Designing a minibinder for a Thermomonosporaceae helix-turn-helix protein

This site on a helix-turn-helix protein from Thermomonosporaceae mixes nonpolar side chains with arginines and an aspartate-rich loop. A binder has to cover the greasy patches while giving suitable partners to charges of both signs. All structures and binding effects here are computed, and nothing has been measured.

Target sequence: MSVRPSPTVRSKRLARELRRLREEAGQTIEQVCSRAGNGWSPSTLARWEVGDRRIQPADLKSLLGVYQVDDETAEVLLNLSREARQRGWWQAYGDVLPSEYSTYIGLETEANVLLSYQQQLVAGIVQTERYARAVIRAARPDDDAASIERRVELRMDRQRVLAGDDPLRPWIILDEGAVRRMVGGPDVMAEQLDWLAEVADRPGIHVQVMPYSAGEHAAMASSFVVLAFNDPDPDVVYIDAGTSALFVEEPAEVGTYRLTFDHLRASALSPIESTRLLRALAKEMRKAV

Starting binder, 63 residues: MTILEQVRRVIAENTDPNVVQRKVEDLAIQAGDDKELFKKIFALLHEAWQDLYAERAARRARR

This is the structural model for those sequences.
């Protein structure tokens, strides 16, 4: 029943509540800054309300005083702020973890459902260690071995979401190219493909392959990940755009991505056919060794 | 009751898209290797999709 709380989800909830309190008071950001009289800039308050800047406890107490919230509401919001500051397991990797990737991992840790379409790579949460090392090393040719191994550790630690009492339920669609590219060479890739077939047999984990023979499809533009949560937390779409990341939160746009994913499910090989293909490819790659 | 009849019931009885999606996914797995049934299941969800998201948005809107 209980979800796995994440500081990232708690921070987003706090930001939304701060905006809601201001709007209920009928005040503009500028009016609140003027009423407080304590030097807050309008840009700072705006960033608090969207979660781009973490509000400090002293500022939160002052802001709740400006809004004259009752003691019960104040206690709820102060507790939410305290929970949002708890360290996530991924903070141990701060040395190799960009802010946008930290946000994604926080959302992934809290999600109940993950819908992943991957054009070029096996999804990170189902990568083997040797596959992950090959991909990370290729992406970071100038990093030293210690940095590479830290990133591999992070990638493997992400997979804890698949275990425990309330595990993530991923539905993963991989383009045929992603399962044919011999990442790490035939032996490493064969291991990866066998692992995919094995995890696809687990309850709540589903894997499909989008075959080249299906031709064009609704997601030709990019890979994407849909993360779904329990109410009241809204769904989020994550797109890795190379040098940056996009988090789509607007409900109509999120709905478009969910619809796109349903089209992909219908066009891809069935889960049973996909598992059969994955095993056949692994066998073929072992023969090349 | 056929799998398609169960899918239609799930769509009719629920207004939360996430609940509908999880229940429809569970039913879709029961189709096994039946590609035609699998496609029909998600075609039904697609037809209902805009209504499901509009209903969710309306429930969340301020009065």
């Amino acid at each position: 029943m209980s979800v796995r709380p994440s500081p990232t989800v708690r921070s987003k909830r706090l930001a939304r509540e701060l905006r809601r309190l201001r709007e209920e008071a009928g005040q503009t950001i500028e009016q609140v800054c003027s009423r407080a009289g304590n030097g807050w800039s309008p840009s700072t308050l705006a960033r608090w309300e969207v979660g781009d800047r973490r509000i400090q406890p002293a500022d939160l107490k002052s802001l709740l005083g400006v809004y004259q919230v009752d003691d019960e509401t104040a206690e709820v919001l102060l507790n939410l702020s305290r929970e949002a500051r708890q360290r996530g397991w991924w903070q141990a990797y701060g040395d190799v973890l960009p802010s946008e990737y930290s946000t994604y991992i926080g959302l992934e840790t809290e999600a109940n459902v993950l819908l992943s379409y991957q054009q070029q790579l096996v999804a990170g949460i189902v990568q083997t260690e040797r596959y992950a090392r090959a991909v990370i090393r290729a992406a970071r040719p100038d990093d030293d071995a210690a940095s590479i191994e830290r990133r591999v550790e992070l990638r493997m630690d992400r997979q804890r979401v698949l275990a425990g009492d309330d595990p993530l339920r991923p539905w993963i669609i991989l383009d045929e190219g992603a399962v044919r590219r011999m990442v790490g060479g035939p032996d490493v890739m064969a291991e990866q493909l066998d692992w995919l077939a094995e995890v696809a047999d687990r309850p709540g984990i589903h894997v499909q392959v989008m075959p080249y023979s299906a031709g064009e499809h609704a997601a030709m533009a990019s890979s994407f990940v849909v993360l779904a949560f329990n109410d009241p937390d809204p769904d989020v779409v994550y797109i890795d755009a190379g040098t940056s990341a996009l988090f789509v939160e607007e409900p109509a746009e999120v709905g478009t991505y969910r619809l796109t994913f349903d089209h992909l499910r219908a066009s891809a090989l069935s889960p049973i056919e996909s598992t059969r293909l994955l095993r056949a490819l692994a066998k073929e790659m072992r023969k090349a060794v | 009751m056929t799998i398609l009849e169960q899918v239609r019931r799930v769509i009719a009885e629920n207004t939360d898209p996430n609940v509908v999606q999880r229940k429809v996914e569970d039913l879709a797995i029961q189709a096994g290797d039946d590609k035609e049934l699998f496609k029909k299941i998600f075609a039904l969800l697609h037809e209902a999709w805009q209504d499901l998201y509009a209903e969710r948005a309306a429930r969340r809107a301020r009065r």

The binder faces the target mainly with helices 2 and 3. Each mutant is compared with its parent, the best design so far, and every swap is on the binder.

1. N18Q with F38L is predicted to destabilize the complex. In the parent, N18 on helix 2 hydrogen-bonds to target R258, while F38 on helix 3 rests against target W171, Q208, R265 and P271. The mutant cannot be placed reliably on the target, so there are no new contacts to show which swap matters. The starting design remains the parent.

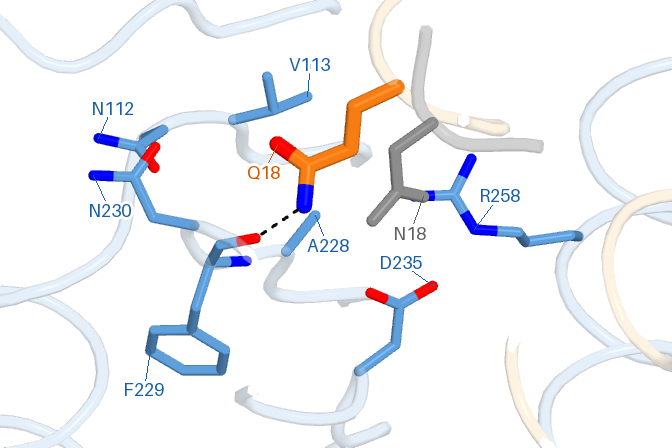
N18Q near target F229, D235 and R258, with the old side chain gray, the new one orange and target residues blue. Throughout, dashed lines are the polar contacts of just the one model drawn; only those that persist from model to model count as bonds in the text.

2. R56A with R60M leaves computed binding about the same. Both helix 3 arginines form salt bridges with target D231, and R56 also pairs with target D235. A56 has no lasting contact, M60 only grazes target P232, and binder Y53 loses its hydrogen bond to target R258. These bridges may add little here, perhaps because water competes well for the charges. Neither swap is kept.

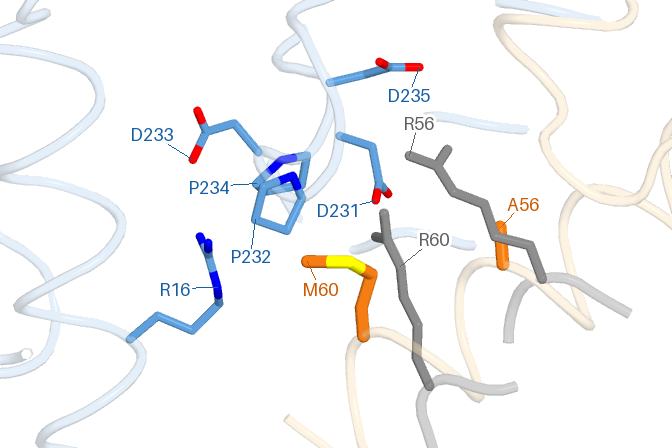
R56A and R60M beside the target loop from D231 to D235.

3. Computed binding goes down with E25K and F38L. E25 on helix 2 lies against target W171 and forms a salt bridge with target R265, so a lysine there could turn attraction into repulsion. That is only an inference, because no dependable bound arrangement emerges and the F38 ring is removed too. The parent stays.

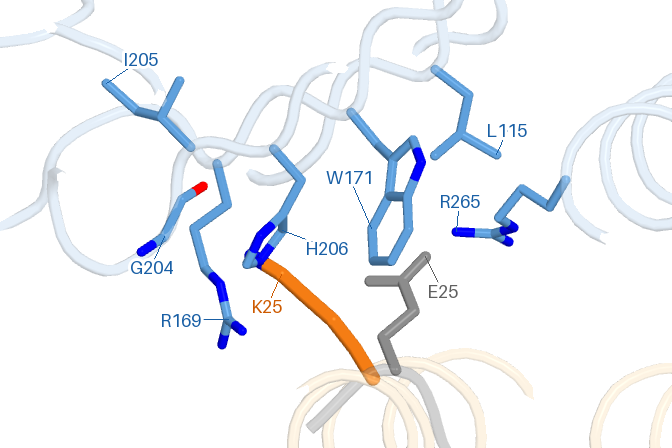
E25K, overlaid on the parent's pose, near target R169, W171 and R265.

4. D33N, F42W and L45H together are predicted to stabilize the complex greatly. In the binder loop, N33 keeps the hydrogen bond to target S270 and removes a negative charge beside target E273, though it gives up target I272 and a salt bridge with target R276. On helix 3, W42 retains the contact with target R265 and also reaches target W171. H45 hydrogen-bonds to target D262, which leucine hardly met. Less repulsion, a broader ring and a polar partner for a carboxylate could all help, but their shares cannot be separated. This mutant becomes the parent.

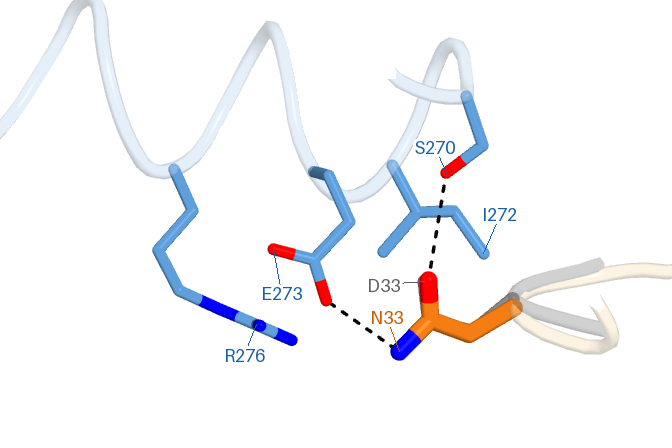
D33N among target S270, I272, E273 and R276.

5. With E25D and H46Y, computed binding goes down. D25 still touches target W171 and pairs with target R265, and Y46 on helix 3 adds target D262 to the histidine's contacts with target L259 and H263. The cost may lie elsewhere: binder Q21 loses target L115 and R258, binder K39 loses target A266, and binder D16 comes near the like-charged target D231. Both swaps are dropped.

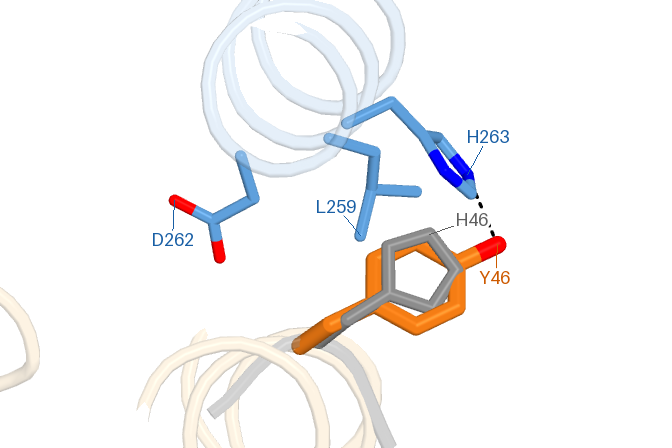
H46Y next to target L259, D262 and H263.

6. E25A, F38Y and K39R are predicted to destabilize the complex strongly. A25 still meets target W171 but cannot form the salt bridge with target R265. Y38 gains hydrogen bonds to target Q208 and the backbone of target R265 while leaving target W171, and R39 on helix 3 only skims target A266, where lysine packed. The missing bridge is a plausible cause, though it is not tested alone. The parent is unchanged.

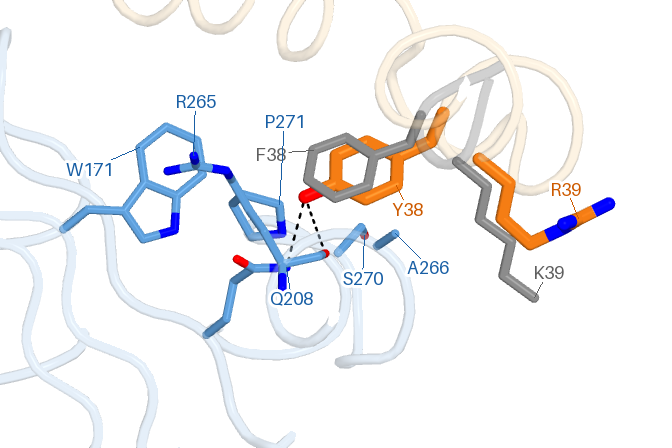
F38Y and K39R with target W171, Q208, R265 and A266.

7. Computed binding falls steeply with E25L, I29H and R60D, and the mutant is discarded. It has no trustworthy pose, so the only clues come from the parent. There, E25 pairs with target R265, I29 on helix 2 nestles against target W171, H206 and P271, and R60 pairs with target D231. The swaps remove an acid, make a nonpolar contact polar and could aim a negative charge at the acidic loop.

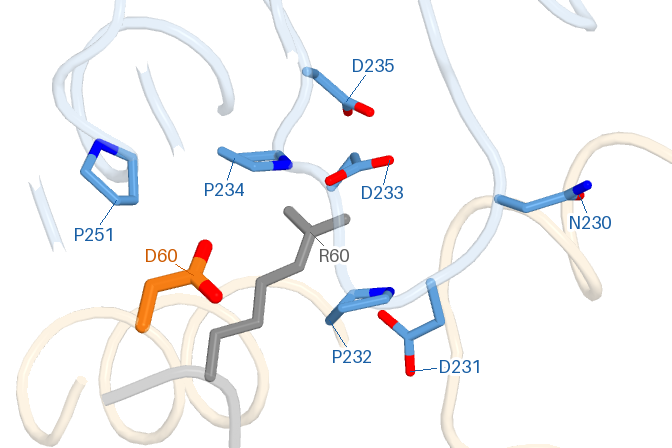
R60D by target D231, P232, D233 and P234.

8. N18Q, K39R and R63E lower computed binding. In the parent, N18 hydrogen-bonds to target R258 and the backbone of target F229. Glutamine, one methylene longer, merely brushes them, which suggests that the shorter amide fits better. R39 again loosens the contact with target A266, and at the binder's C terminus E63 loses a backbone hydrogen bond to target R20. None is carried forward.

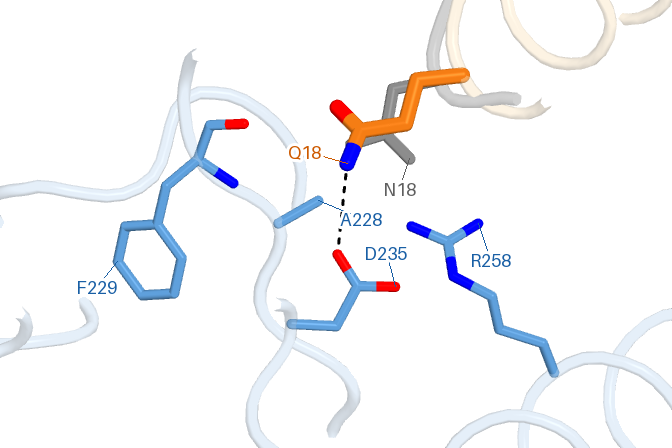
N18Q facing target A228, F229, D235 and R258.

9. The mutant carrying Q30E, K39R and R56K is predicted to destabilize the complex. Position 30 on helix 2 has no persistent contact before or after. R56 bridges to target D231 and D235 and hydrogen-bonds to the backbone of target F229, whereas lysine scarcely reaches them despite having the same charge. Arginine's forked head may suit this loop, but mutant 2 tolerates its loss in an earlier parent, and R39 again slips from target A266. The parent stands.

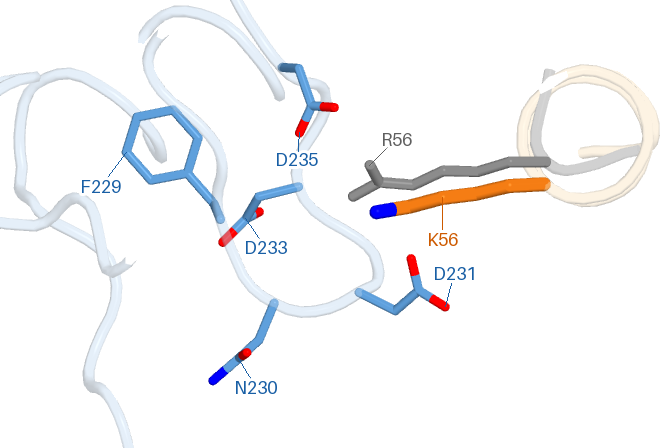
R56K alongside target F229, D231 and D235.

10. Computed binding drops with I29L, H45Q and A57L, so the set is not kept. L29 holds only target H206, losing target W171 and P271. Q45 preserves the hydrogen bond to target D262, and L57 on helix 3 touches target P251 as alanine does. The altered branching at 29 is a reasonable suspect, although binder R60 also loses its bridge to target D231 and binder Y53 leaves target V254.

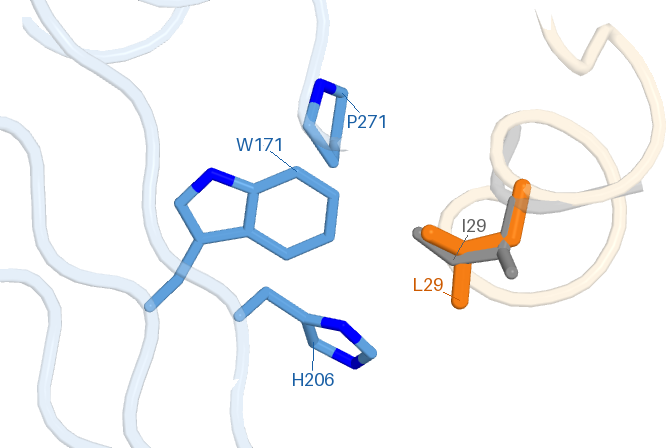
I29L with target W171, H206 and P271.

11. Q21H with Y53Q is predicted to destabilize the complex severely. On helix 2, H21 keeps glutamine's hydrogen bond to target R265 but loses target R258 and L115. On helix 3, Y53 covers target P251, V254 and G255, while Q53 makes only a glancing contact with target D235. Binder E25 also switches its bridge from target R265 to R169, and binder R56 loses target F229 and D235. Lost ring packing may explain part of the fall. The parent is retained.

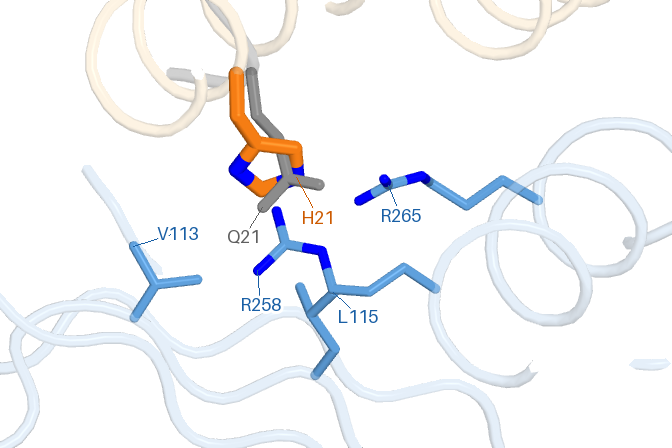
Q21H near target L115, R258 and R265.

12. Computed binding goes up with F38Q and R63E. F38 lies against target W171, Q208 and P271, whereas Q38 rests on target A266. E63 trades the backbone hydrogen bond to target R20 for a faint touch on target R13. The whole binder shifts, bringing its N18 against target M1 and V113 and its R22 against target M1, while contacts such as the bond from N18 to target R258 disappear. The new seating may be responsible, since the local contacts offer no clear reason. This mutant is the new parent.

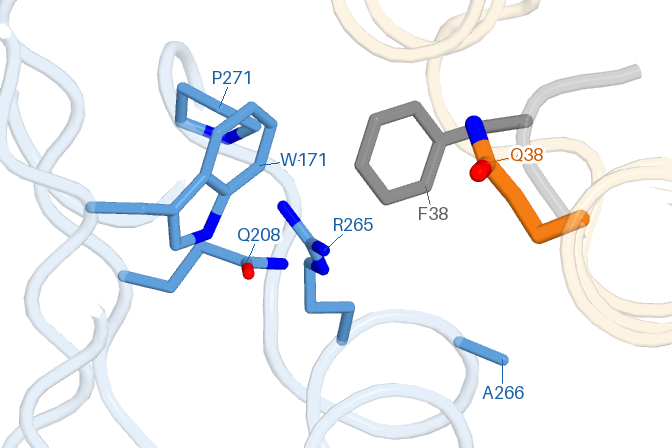
F38Q amid target W171, Q208, A266 and P271.

13. I29V, W42R and E63D send computed binding sharply down. In the parent, W42 lies across target D262, R265 and A266, I29 sits against target W171, H206 and P271, and E63 is marginal. Arginine at 42 could repel target R265, and valine would offer less surface at 29, but no reliable pose is available to check either idea. The parent carries on.

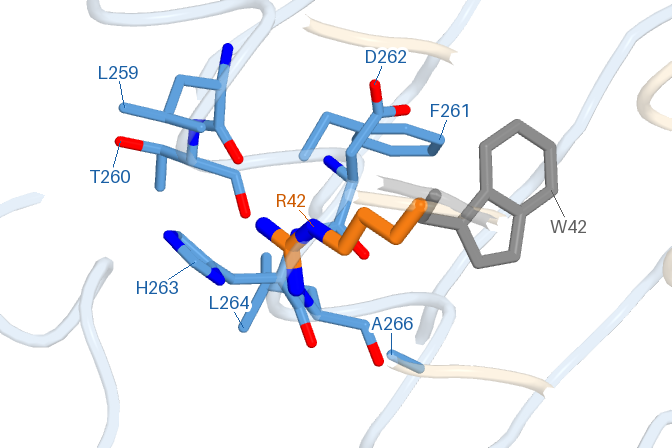
W42R, superimposed on the parent's pose, near target D262, H263 and A266.

14. E25P, N33T and H45K are predicted to destabilize the complex by a wide margin. P25 keeps target W171 but loses the bridge to target R265, and proline tends to disrupt helices. T33 touches target E273 just as asparagine does. K45 turns the hydrogen bond with target D262 into a salt bridge, yet its charge sits close to target R258 and R265, which may cancel the benefit. All three are dropped.

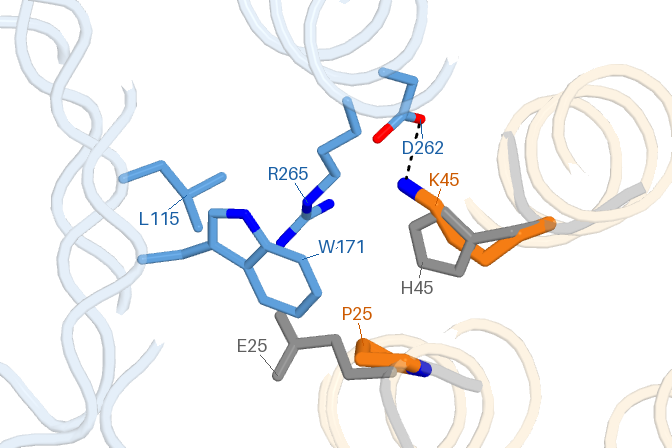
E25P and H45K with target W171, D262 and R265.

15. Computed binding rises sharply with Q21S, A57L and E63R. Q21 touches target L115 and hydrogen-bonds to target R258 and R265, while serine only grazes target R258. L57 reaches target P251, where alanine in this parent has no stable contact, and binder Y53 gains target P234. The restored R63 has no lasting partner, and the contacts with target M1 vanish. A smaller residue at 21 may let helix 3 settle differently, but the contacts do not fully explain so large a gain, and A57L also appears in the unfavorable mutant 10. All three swaps are kept.

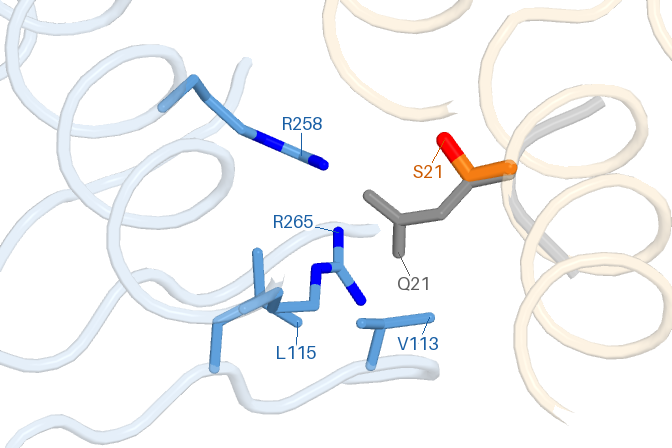
Q21S beside target V113, L115, R258 and R265.

Mutant 15 is the best design overall, with a confidently modelled interface and far better predicted binding than the start. It carries Q21S, D33N, F38Q, F42W, L45H and A57L.

Final sequence: MTILEQVRRVIAENTDPNVVSRKVEDLAIQAGNDKELQKKIWALHHEAWQDLYAERLARRARR

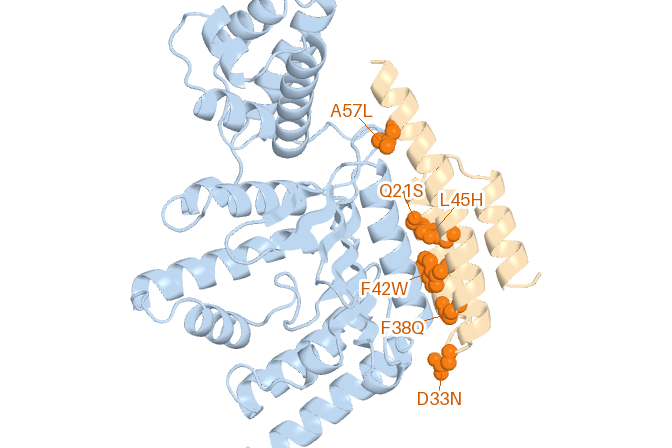
The final complex, with the target pale blue, the binder pale orange and side chains that differ from the start as orange spheres.

So what does this target want? Every mutant combines swaps, so preferences at single positions are inferences. On helix 2, the predictions favor glutamate at 25 to pair with target R265, isoleucine at 29 against target W171, H206 and P271, and a short amide at 18 for the backbone of target F229. They accept a small serine at 21, and favor neutral amides at 33, near target E273, and at 38, near target A266.

Further along helix 3, the predictions favor a broad aromatic at 42 over target R265 and a hydrogen-bonding histidine at 45 for target D262. Binder H46 and W49 cover target R258, while a ring at 53 meets target P234 and leucine at 57 meets target P251. Arginine at 56 suits the acidic loop, although it is dispensable in the starting design.

The predictions disfavor combinations that remove or shorten the acid at 25, reshape 29, put arginine at 39, strip the ring from 53, or place a positive charge at 25, 42 or 45 beside the target's arginines.